# Minibinder swaps against a Eubacteriales histidine phosphatase family protein

The target was a histidine phosphatase family protein from Eubacteriales.

Target sequence: MRTYRIYLLRHGLTDANVQGRYVGVTDIPLCEEGKQNLKNMAEQYEYPNVGAVYTSPLTRCVQTAELLYPGIEPQVVEQLKEYNFGIYENKTVEELKDDPNFLAWLSTNMAQAPEGGENMMEFGTRIKAGFHEIVLEMMRRKISDAAVVTHGGVMMSLLSMCGIPTRTAAQWAVDNGKGYSVLVNASLWGDSQVFEICDKLPYGTGEVSDPKLYHFIDVPEK

Starting binder: MTKKEKVKFLIDVFLESENGKAFLKKLKKKGLIDNAKDVSIDAKKGTLTVDGKVLDLNEATQIVRDDIGDAFNNFLWFLAKFVNDNR

Computed backbone of the complex, before any changes:
Amino acid sequence: MRTYRIYLLRHGLTDANVQGRYVGVTDIPLCEEGKQNLKNMAEQYEYPNVGAVYTSPLTRCVQTAELLYPGIEPQVVEQLKEYNFGIYENKTVEELKDDPNFLAWLSTNMAQAPEGGENMMEFGTRIKAGFHEIVLEMMRRKISDAAVVTHGGVMMSLLSMCGIPTRTAAQWAVDNGKGYSVLVNASLWGDSQVFEICDKLPYGTGEVSDPKLYHFIDVPEK
Amino acid sequence: MTKKEKVKFLIDVFLESENGKAFLKKLKKKGLIDNAKDVSIDAKKGTLTVDGKVLDLNEATQIVRDDIGDAFNNFLWFLAKFVNDNR
């Protein structure tokens, strides 16, 4: 019975986060505050050692992976890029609030893709496929622990679709540079596409998991 | 606009939509709420407040397990992305 531990991490702070803009696939790098924040967090708290690092292709994620895991060359997983907002990329609520097309799109709960973008079903399908490829790669390489550096939207969707315990996507949101560890049993993942959501990351902050977040699968003590 | 005003705007757009109205109607039918004049959502805490009554979002979405519930979950994703992306 093979079990894999995956550390899901959200990229560090960007200027778009500071400016309150919707950014999905737009390739915006970490800001200087974001880089310094990650360095400080890595010095003060524990990002666990891993055998591999996987990352979204977007610059902010690659940079975060390089800062948190400088000794490991990250492997890019294209399917883990953020939601594609299409024509709404890099806009603020002020810029969009009077746009009737934006209001209509939001009212459909994103069942329709924005022009040049993707809908939520397409998004969910690709991020599950990307995670599956990581699990297969870890199996092939016999790696038991990996880090995955991705985006807030990806993590919210992946954890809500596949994670135990069940929560709304919004309840899995994390701050920049933070994340969750997950435990993947290979048979259960293959059969049912579920995994156990465990600890908040990084370790040492004093933050604790929700009391209902505990291990359903036996693992060696860390 | 302040961050709180932006959040309220986004919530109001959803709640005035057909899906938002249908979601609240299903909660009324299940006896979880009486009216729906003052509605707020705290996506990070996972609470829905309707006329002062506090409901757990996870329980509310599990009660509405159809296309309307899916619509609400997608909206919560979008709201949380805004809240979590905005300093």

All structures and binding outcomes described here were computed, not measured.

## Round 1: F75I+A80I+R87W

With F75I+A80I+R87W, predicted binding was far weaker than for the starting design, which remained the current lead. The binder's terminal Arg87 had rested on target Leu13 and shared a backbone hydrogen bond with target Asn17, whereas Trp87 only grazed Asn17. In binder helix 4, Ile75 gained contact with target Asn109, and Ile80 met target Met156 and Ala170 as alanine had. A loosened terminus or crowding at position 80 may have been responsible.

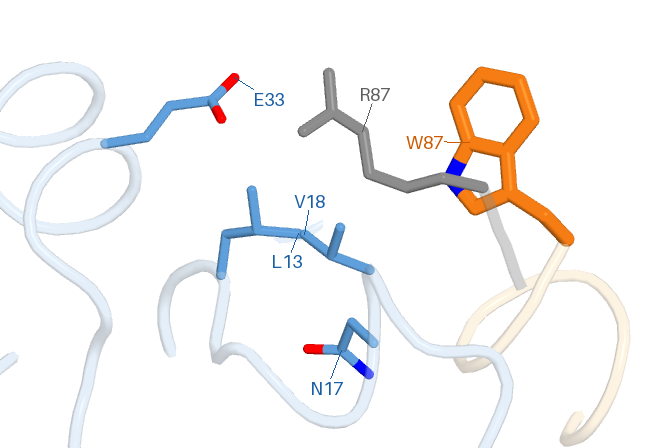
R87W with the old side chain in gray, the new one in orange, and target Leu13, Asn17, Val18 and Glu33 in blue. Throughout, dashed lines are the polar contacts of just the one model drawn; the text counts only contacts that most of the models share.

## Round 2: K6M+L10Y+F78H

K6M+L10Y+F78H ranked higher than the starting design and became the current lead. In binder helix 1, Leu10 had hardly reached the target, but Tyr10 lay against target Val93 and Leu106 and hydrogen-bonded to Tyr22. Binder His78 also hydrogen-bonded to target Tyr22, keeping phenylalanine's contacts with Trp105 and Met110 while losing Phe85, Phe102 and Leu106. Binder Met6 gave up a salt bridge to target Glu94, and the pose shifted. Giving the target's tyrosine polar partners plausibly helped, though no swap was tested alone.

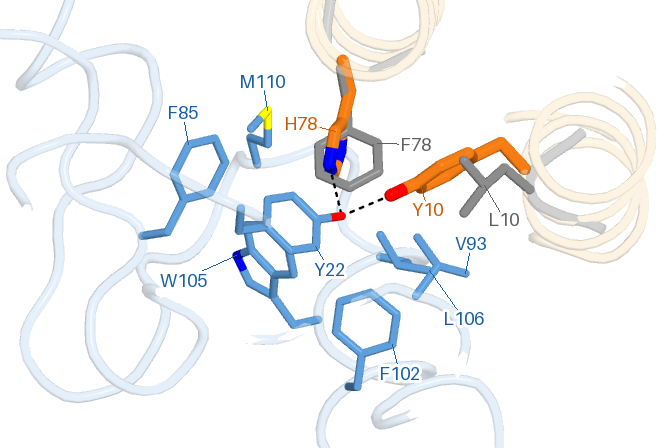
F78H and L10Y among target Tyr22, Val93, Trp105, Leu106 and Met110.

## Round 3: N19D+N84D+N86Y

N19D+N84D+N86Y left predicted binding about the same and was not kept. Binder Asp19 preserved the hydrogen bond to target Asn109, while Asp84 lost the one to target Tyr214. Binder Tyr86 lay along target Gln19 and Gly20, without asparagine's hydrogen bond to the Gly20 backbone. The lost bonds seemed dispensable, or were offset by new packing.

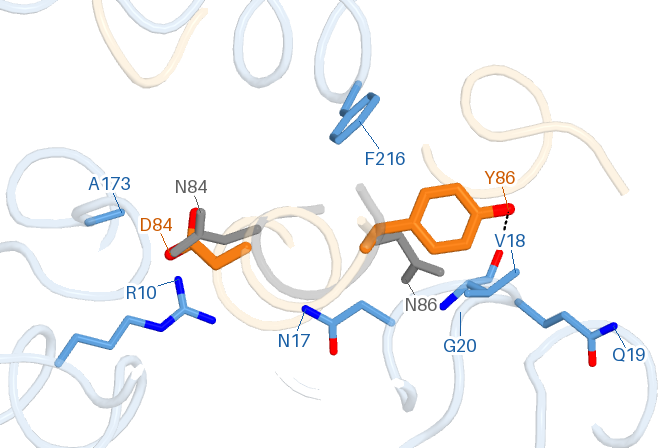
N84D and N86Y near target Arg10, Asn17, Gln19 and Gly20.

## Round 4: D42Y+L79R

D42Y+L79R ranked about level with the current lead, which stayed in place. Binder Tyr42 removed a negative charge from beside target Asp218. Binder Arg79 traded leucine's contact with target Phe216 for a salt bridge to Asp218 and a hydrogen bond to the Ile217 backbone. Better-matched charges near the target's C-terminus thus brought no evident net benefit.

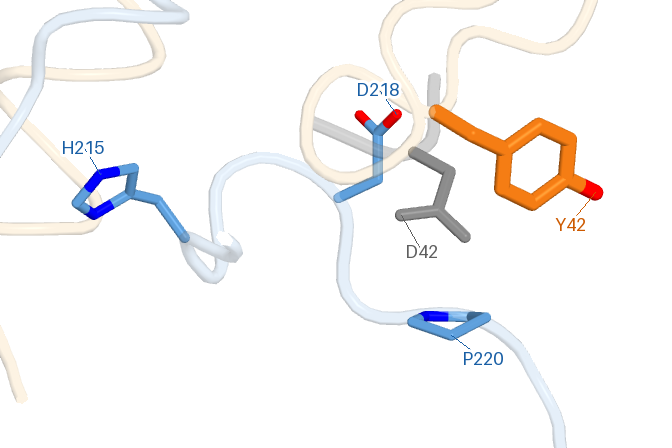
D42Y beside target His215, Asp218 and Pro220.

## Round 5: K4R+F75K

The K4R+F75K design was expected to be a much weaker binder and was dropped. Binder Lys4 had leaned on target Ile217, whereas Arg4 found no lasting partner. Binder position 75 only brushed the target with either side chain. These contacts hardly explained so large a fall, although replacing phenylalanine with a charged residue might have disturbed the binder's own packing.

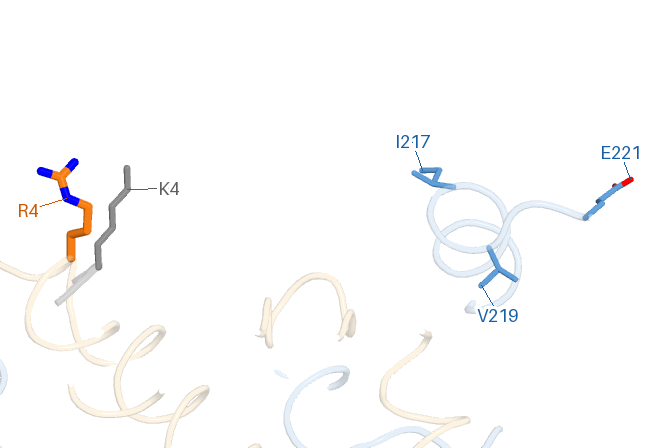
K4R with target Ile217, Val219 and Glu221.

## Round 6: M1R+N84V

M1R+N84V made little difference to predicted affinity and was set aside. At the binder's N-terminus, Arg1 lost most of methionine's contact with target Val93 and Glu94. Binder Val84 left target Tyr214 for Arg10, hydrogen-bonding to it through its own backbone, which may have balanced the losses.

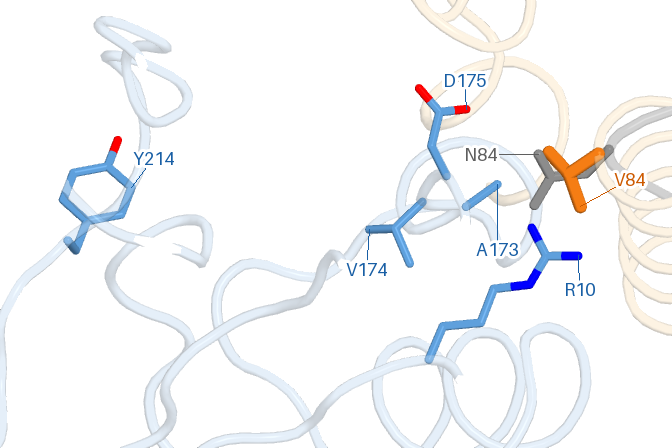
N84V amid target Arg10, Ala173, Val174, Asp175 and Tyr214.

## Round 7: D42N+L57A

Predicted binding was essentially unchanged by D42N+L57A, so the current lead stood. Binder Asn42 removed the like charge near target Asp218, again without a net gain. In binder helix 3, Ala57 lost leucine's contact with target Gln171 and only skimmed Thr168, suggesting that this packing contributed little.

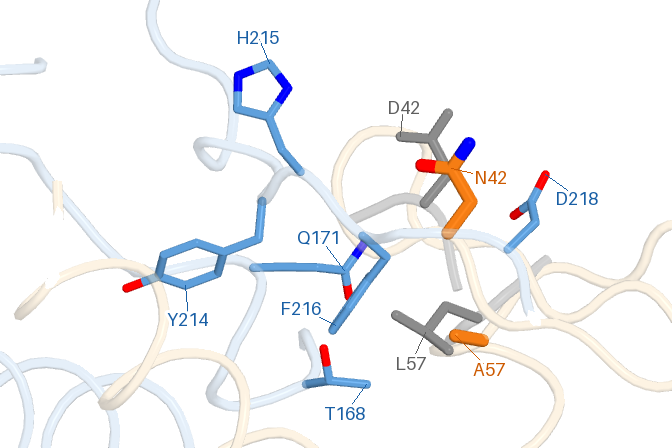
D42N and L57A with target Thr168, Gln171 and Asp218.

## Round 8: W77V+H78V

W77V+H78V ranked far lower and was discarded. Binder Trp77 had filled a largely hydrophobic target pocket that included Tyr83, Phe85, Met110, Met120, Phe123 and Met156, with hydrogen bonds to Ser157 and the Gly153 backbone. Val77 reached only target Met120 and Ala169. Binder Val78 kept target Met110 but lost Tyr22 and Trp105, and the pose moved. Valine, being short and without a polar group, probably could neither fill this space nor replace the hydrogen bonds.

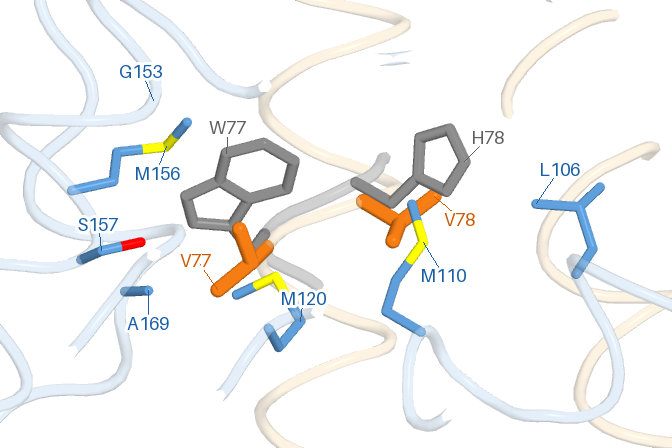
W77V and H78V with target Met110, Met120, Gly153, Met156, Ser157 and Ala169.

## Round 9: I11L+F72L

I11L+F72L was expected to enhance affinity, and both swaps were carried into the current lead. Neither binder position, in helices 1 and 4 respectively, touched the target consistently before or after. Elsewhere, binder Asn58 moved its hydrogen bond from the backbone of target Thr168 to that of Thr166, and some packing was lost. Direct contacts did not explain the gain, which may have come from how the binder's helices fitted together.

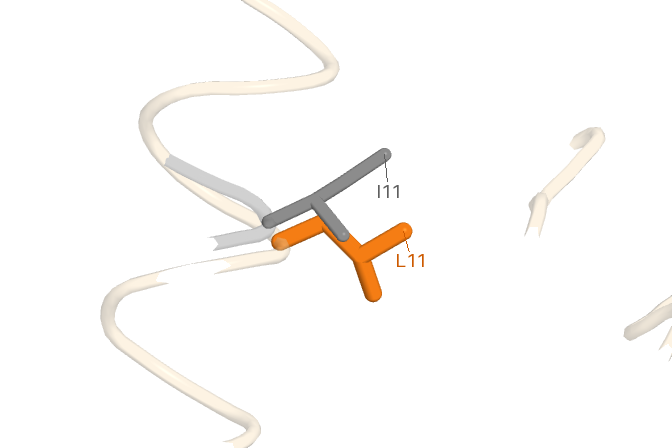
I11L, with no target residue near enough to be drawn.

## Round 10: M1L+N74I

M1L+N74I ranked lower than the new lead and was not adopted. Binder Leu1 touched target Val93 just as methionine had. In helix 4, binder Asn74 had hydrogen-bonded to the backbone of target Asn109 and contacted Met120. Ile74 instead sat against target Asn109 and Met110 in a shifted pose. Its side chain could not make that hydrogen bond, a likely reason for the decline.

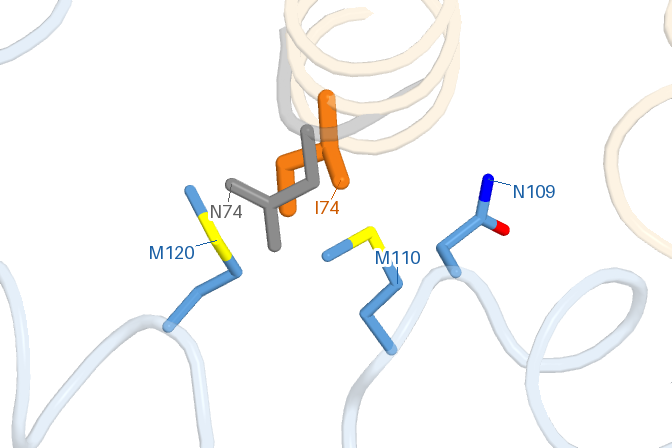
N74I next to target Asn109, Met110 and Met120.

## Round 11: L32F+A60G

Predicted binding was weaker with L32F+A60G, and neither swap was kept. Binder positions 32, in a loop, and 60, in helix 3, had no stable target contact in either design, so the interface offered no clear explanation. Glycine's flexibility may have loosened helix 3, where binder Asn58 lost its hydrogen bond to target Thr166.

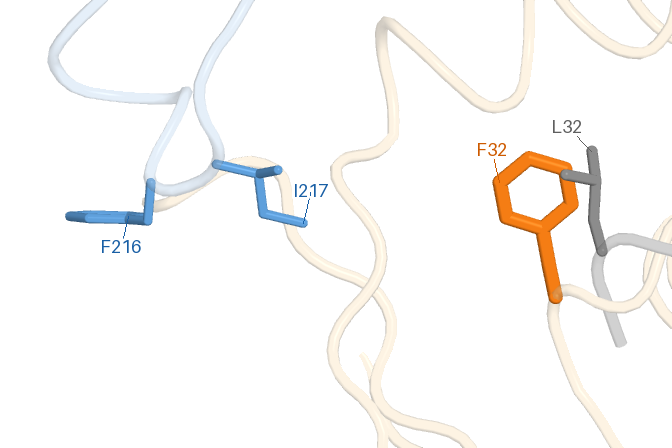
L32F with target Phe216 and Ile217.

## Round 12: Y10F+L76F+R87E

Y10F+L76F+R87E was expected to reduce affinity, leaving the current lead in place. Binder Phe10 still covered target Val93 and Leu106 but lacked the hydroxyl that had bonded to Tyr22. Binder Phe76 lost leucine's packing against target Thr168, and Glu87 lost the backbone hydrogen bond with target Asn17. Each swap removed something, so any of them could have contributed.

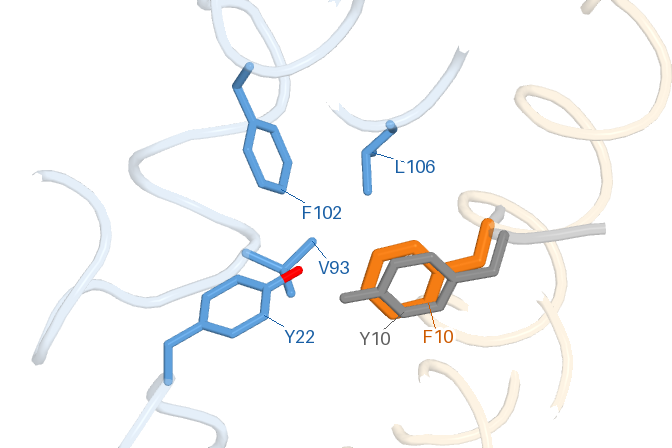
Y10F among target Tyr22, Val93, Phe102 and Leu106.

## Round 13: D67E+N84D

D67E+N84D ranked alongside the current lead and did not replace it. Binder position 67 made no lasting target contact with either acid. Binder Asn84 by now only grazed target Arg10, Ala173 and Val174, so probably little was lost when Asp84 disengaged.

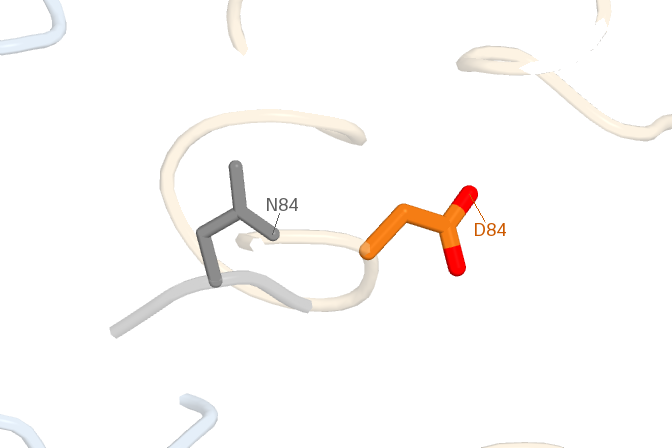
N84D with the old binder overlaid on the new pose and no target residue close enough to show.

## Round 14: L55E+K81L+D85M

The L55E+K81L+D85M design was expected to be a weaker binder and was dropped. Helix 4 lost the salt bridges from binder Lys81 to target Glu82 and from binder Asp85 to target Arg10. Leu81 settled against target Phe85 and Met156, Met85 scarcely reached the target, and binder position 55 stayed off the interface. Hydrophobic side chains appeared to be poor substitutes at this charged patch.

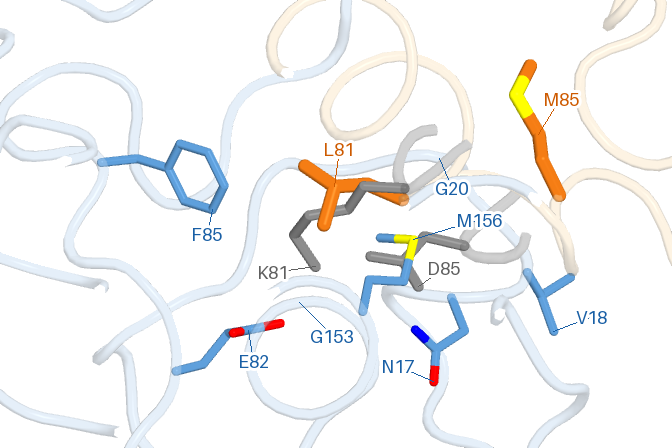
K81L and D85M near target Asn17, Val18, Glu82, Phe85 and Met156.

## Round 15: L32M+N74M

L32M+N74M weakened predicted binding and was not carried forward. Binder position 32 remained out of contact. Binder Met74 kept asparagine's contact with target Met120 but lost the hydrogen bond to the Asn109 backbone. Together with round 10, this pointed to a need for that bond, though neither swap at position 74 came alone.

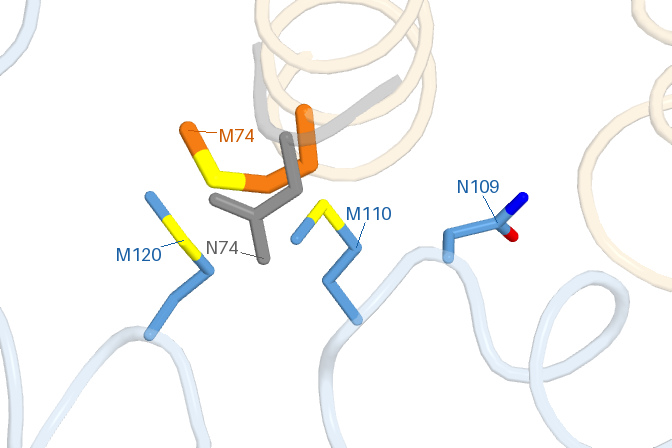
N74M beside target Asn109, Met110 and Met120.

## Round 16: Y10E+K53E

Y10E+K53E ranked far below the current lead and was discarded. Binder Glu10 still hydrogen-bonded to target Tyr22 and touched Val93, but lost Leu106. Its binder neighbor Phe9 came away from target Phe102 and Leu106, while binder position 53 had no target partner either way. A hydrogen bond was apparently not enough, and a charge in place of a ring probably suited this hydrophobic surface poorly.

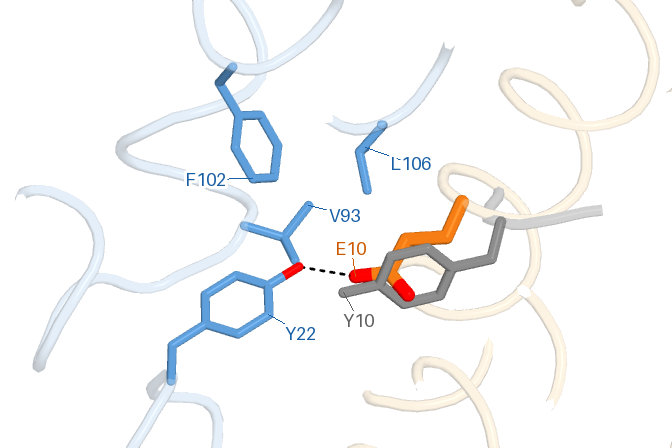
Y10E with target Tyr22, Val93, Phe102 and Leu106.

## Round 17: F14S+K53I+A71Y

F14S+K53I+A71Y was expected to reduce affinity sharply, and the current lead stood. Binder Ser14 replaced phenylalanine's packing against target Asn109 with a hydrogen bond. Binder Tyr71 touched the same residue, as alanine had, and binder Asn19 lost its hydrogen bond there. Ile53 stayed clear of the target. Removing one ring and adding another may have upset the fit around target Asn109 or within the binder.

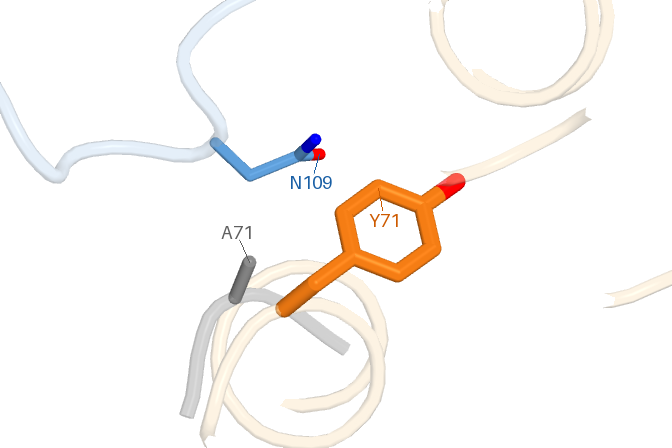
A71Y next to target Asn109.

## Round 18: E59W+A80G+D85Q

With E59W+A80G+D85Q, predicted binding was about the same, and the swaps were not kept. Binder Trp59 reached target Val219 and Pro220, where glutamate had made no lasting contact. Binder Gly80 only brushed alanine's target partners, Met156 and Ala170. Binder Gln85 exchanged the salt bridge with target Arg10 for contact with Asn17. Either the new packing compensated or that bridge mattered little, which would point toward binder Lys81 as the greater loss in round 14.

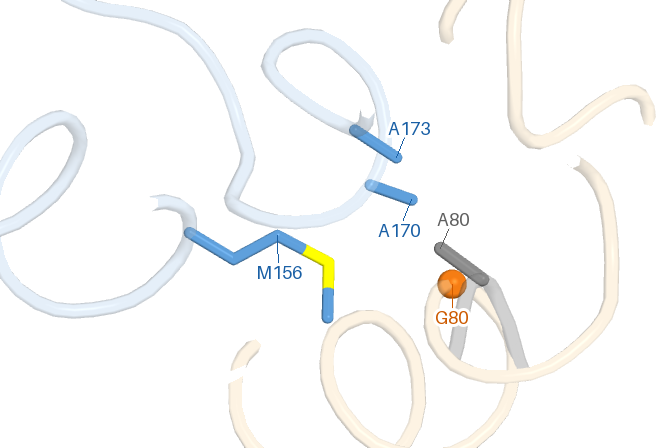
A80G with target Met156, Ala170 and Ala173.

## Final design: K6M+L10Y+I11L+F72L+F78H

The best design overall combined the swaps from rounds 2 and 9. It was expected to be a stronger binder than the starting design, and its interface was predicted with confidence.

Final binder: MTKKEMVKFYLDVFLESENGKAFLKKLKKKGLIDNAKDVSIDAKKGTLTVDGKVLDLNEATQIVRDDIGDALNNFLWHLAKFVNDNR

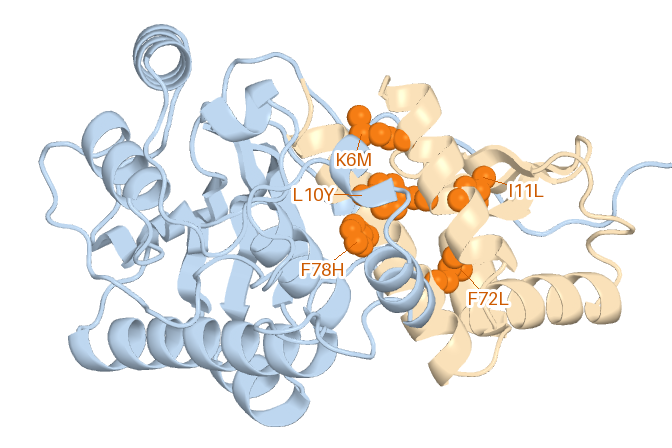
The whole final complex, with the target in pale blue, the binder in pale orange and side chains that differ from the start as orange spheres.

## What the predictions favored for this target

The predictions favored an interface built on binder helix 4. Trp77 filled the target's hydrophobic pocket while hydrogen-bonding to Gly153 and Ser157. Around it, binder Asn74 offered an amide to the backbone of target Asn109, His78 a polar ring to target Tyr22, and Lys81 a positive charge to target Glu82. From binder helix 1, aromatic Phe9 and Tyr10 covered target Val93 and Leu106, with Tyr10 also bonding to target Tyr22. Leucines at binder positions 11 and 72 were favored as a pair despite lying off the interface.

Because swaps always came in groups, the role of each position remained an inference. Binder positions 42 and 84 tolerated change, and added contacts with the target's C-terminal stretch brought no net gain. The predictions argued against shrinking binder positions 77 and 78, placing hydrophobic residues at 74 or 81, introducing charge at 10 or 75, and redistributing bulk at 14 and 71.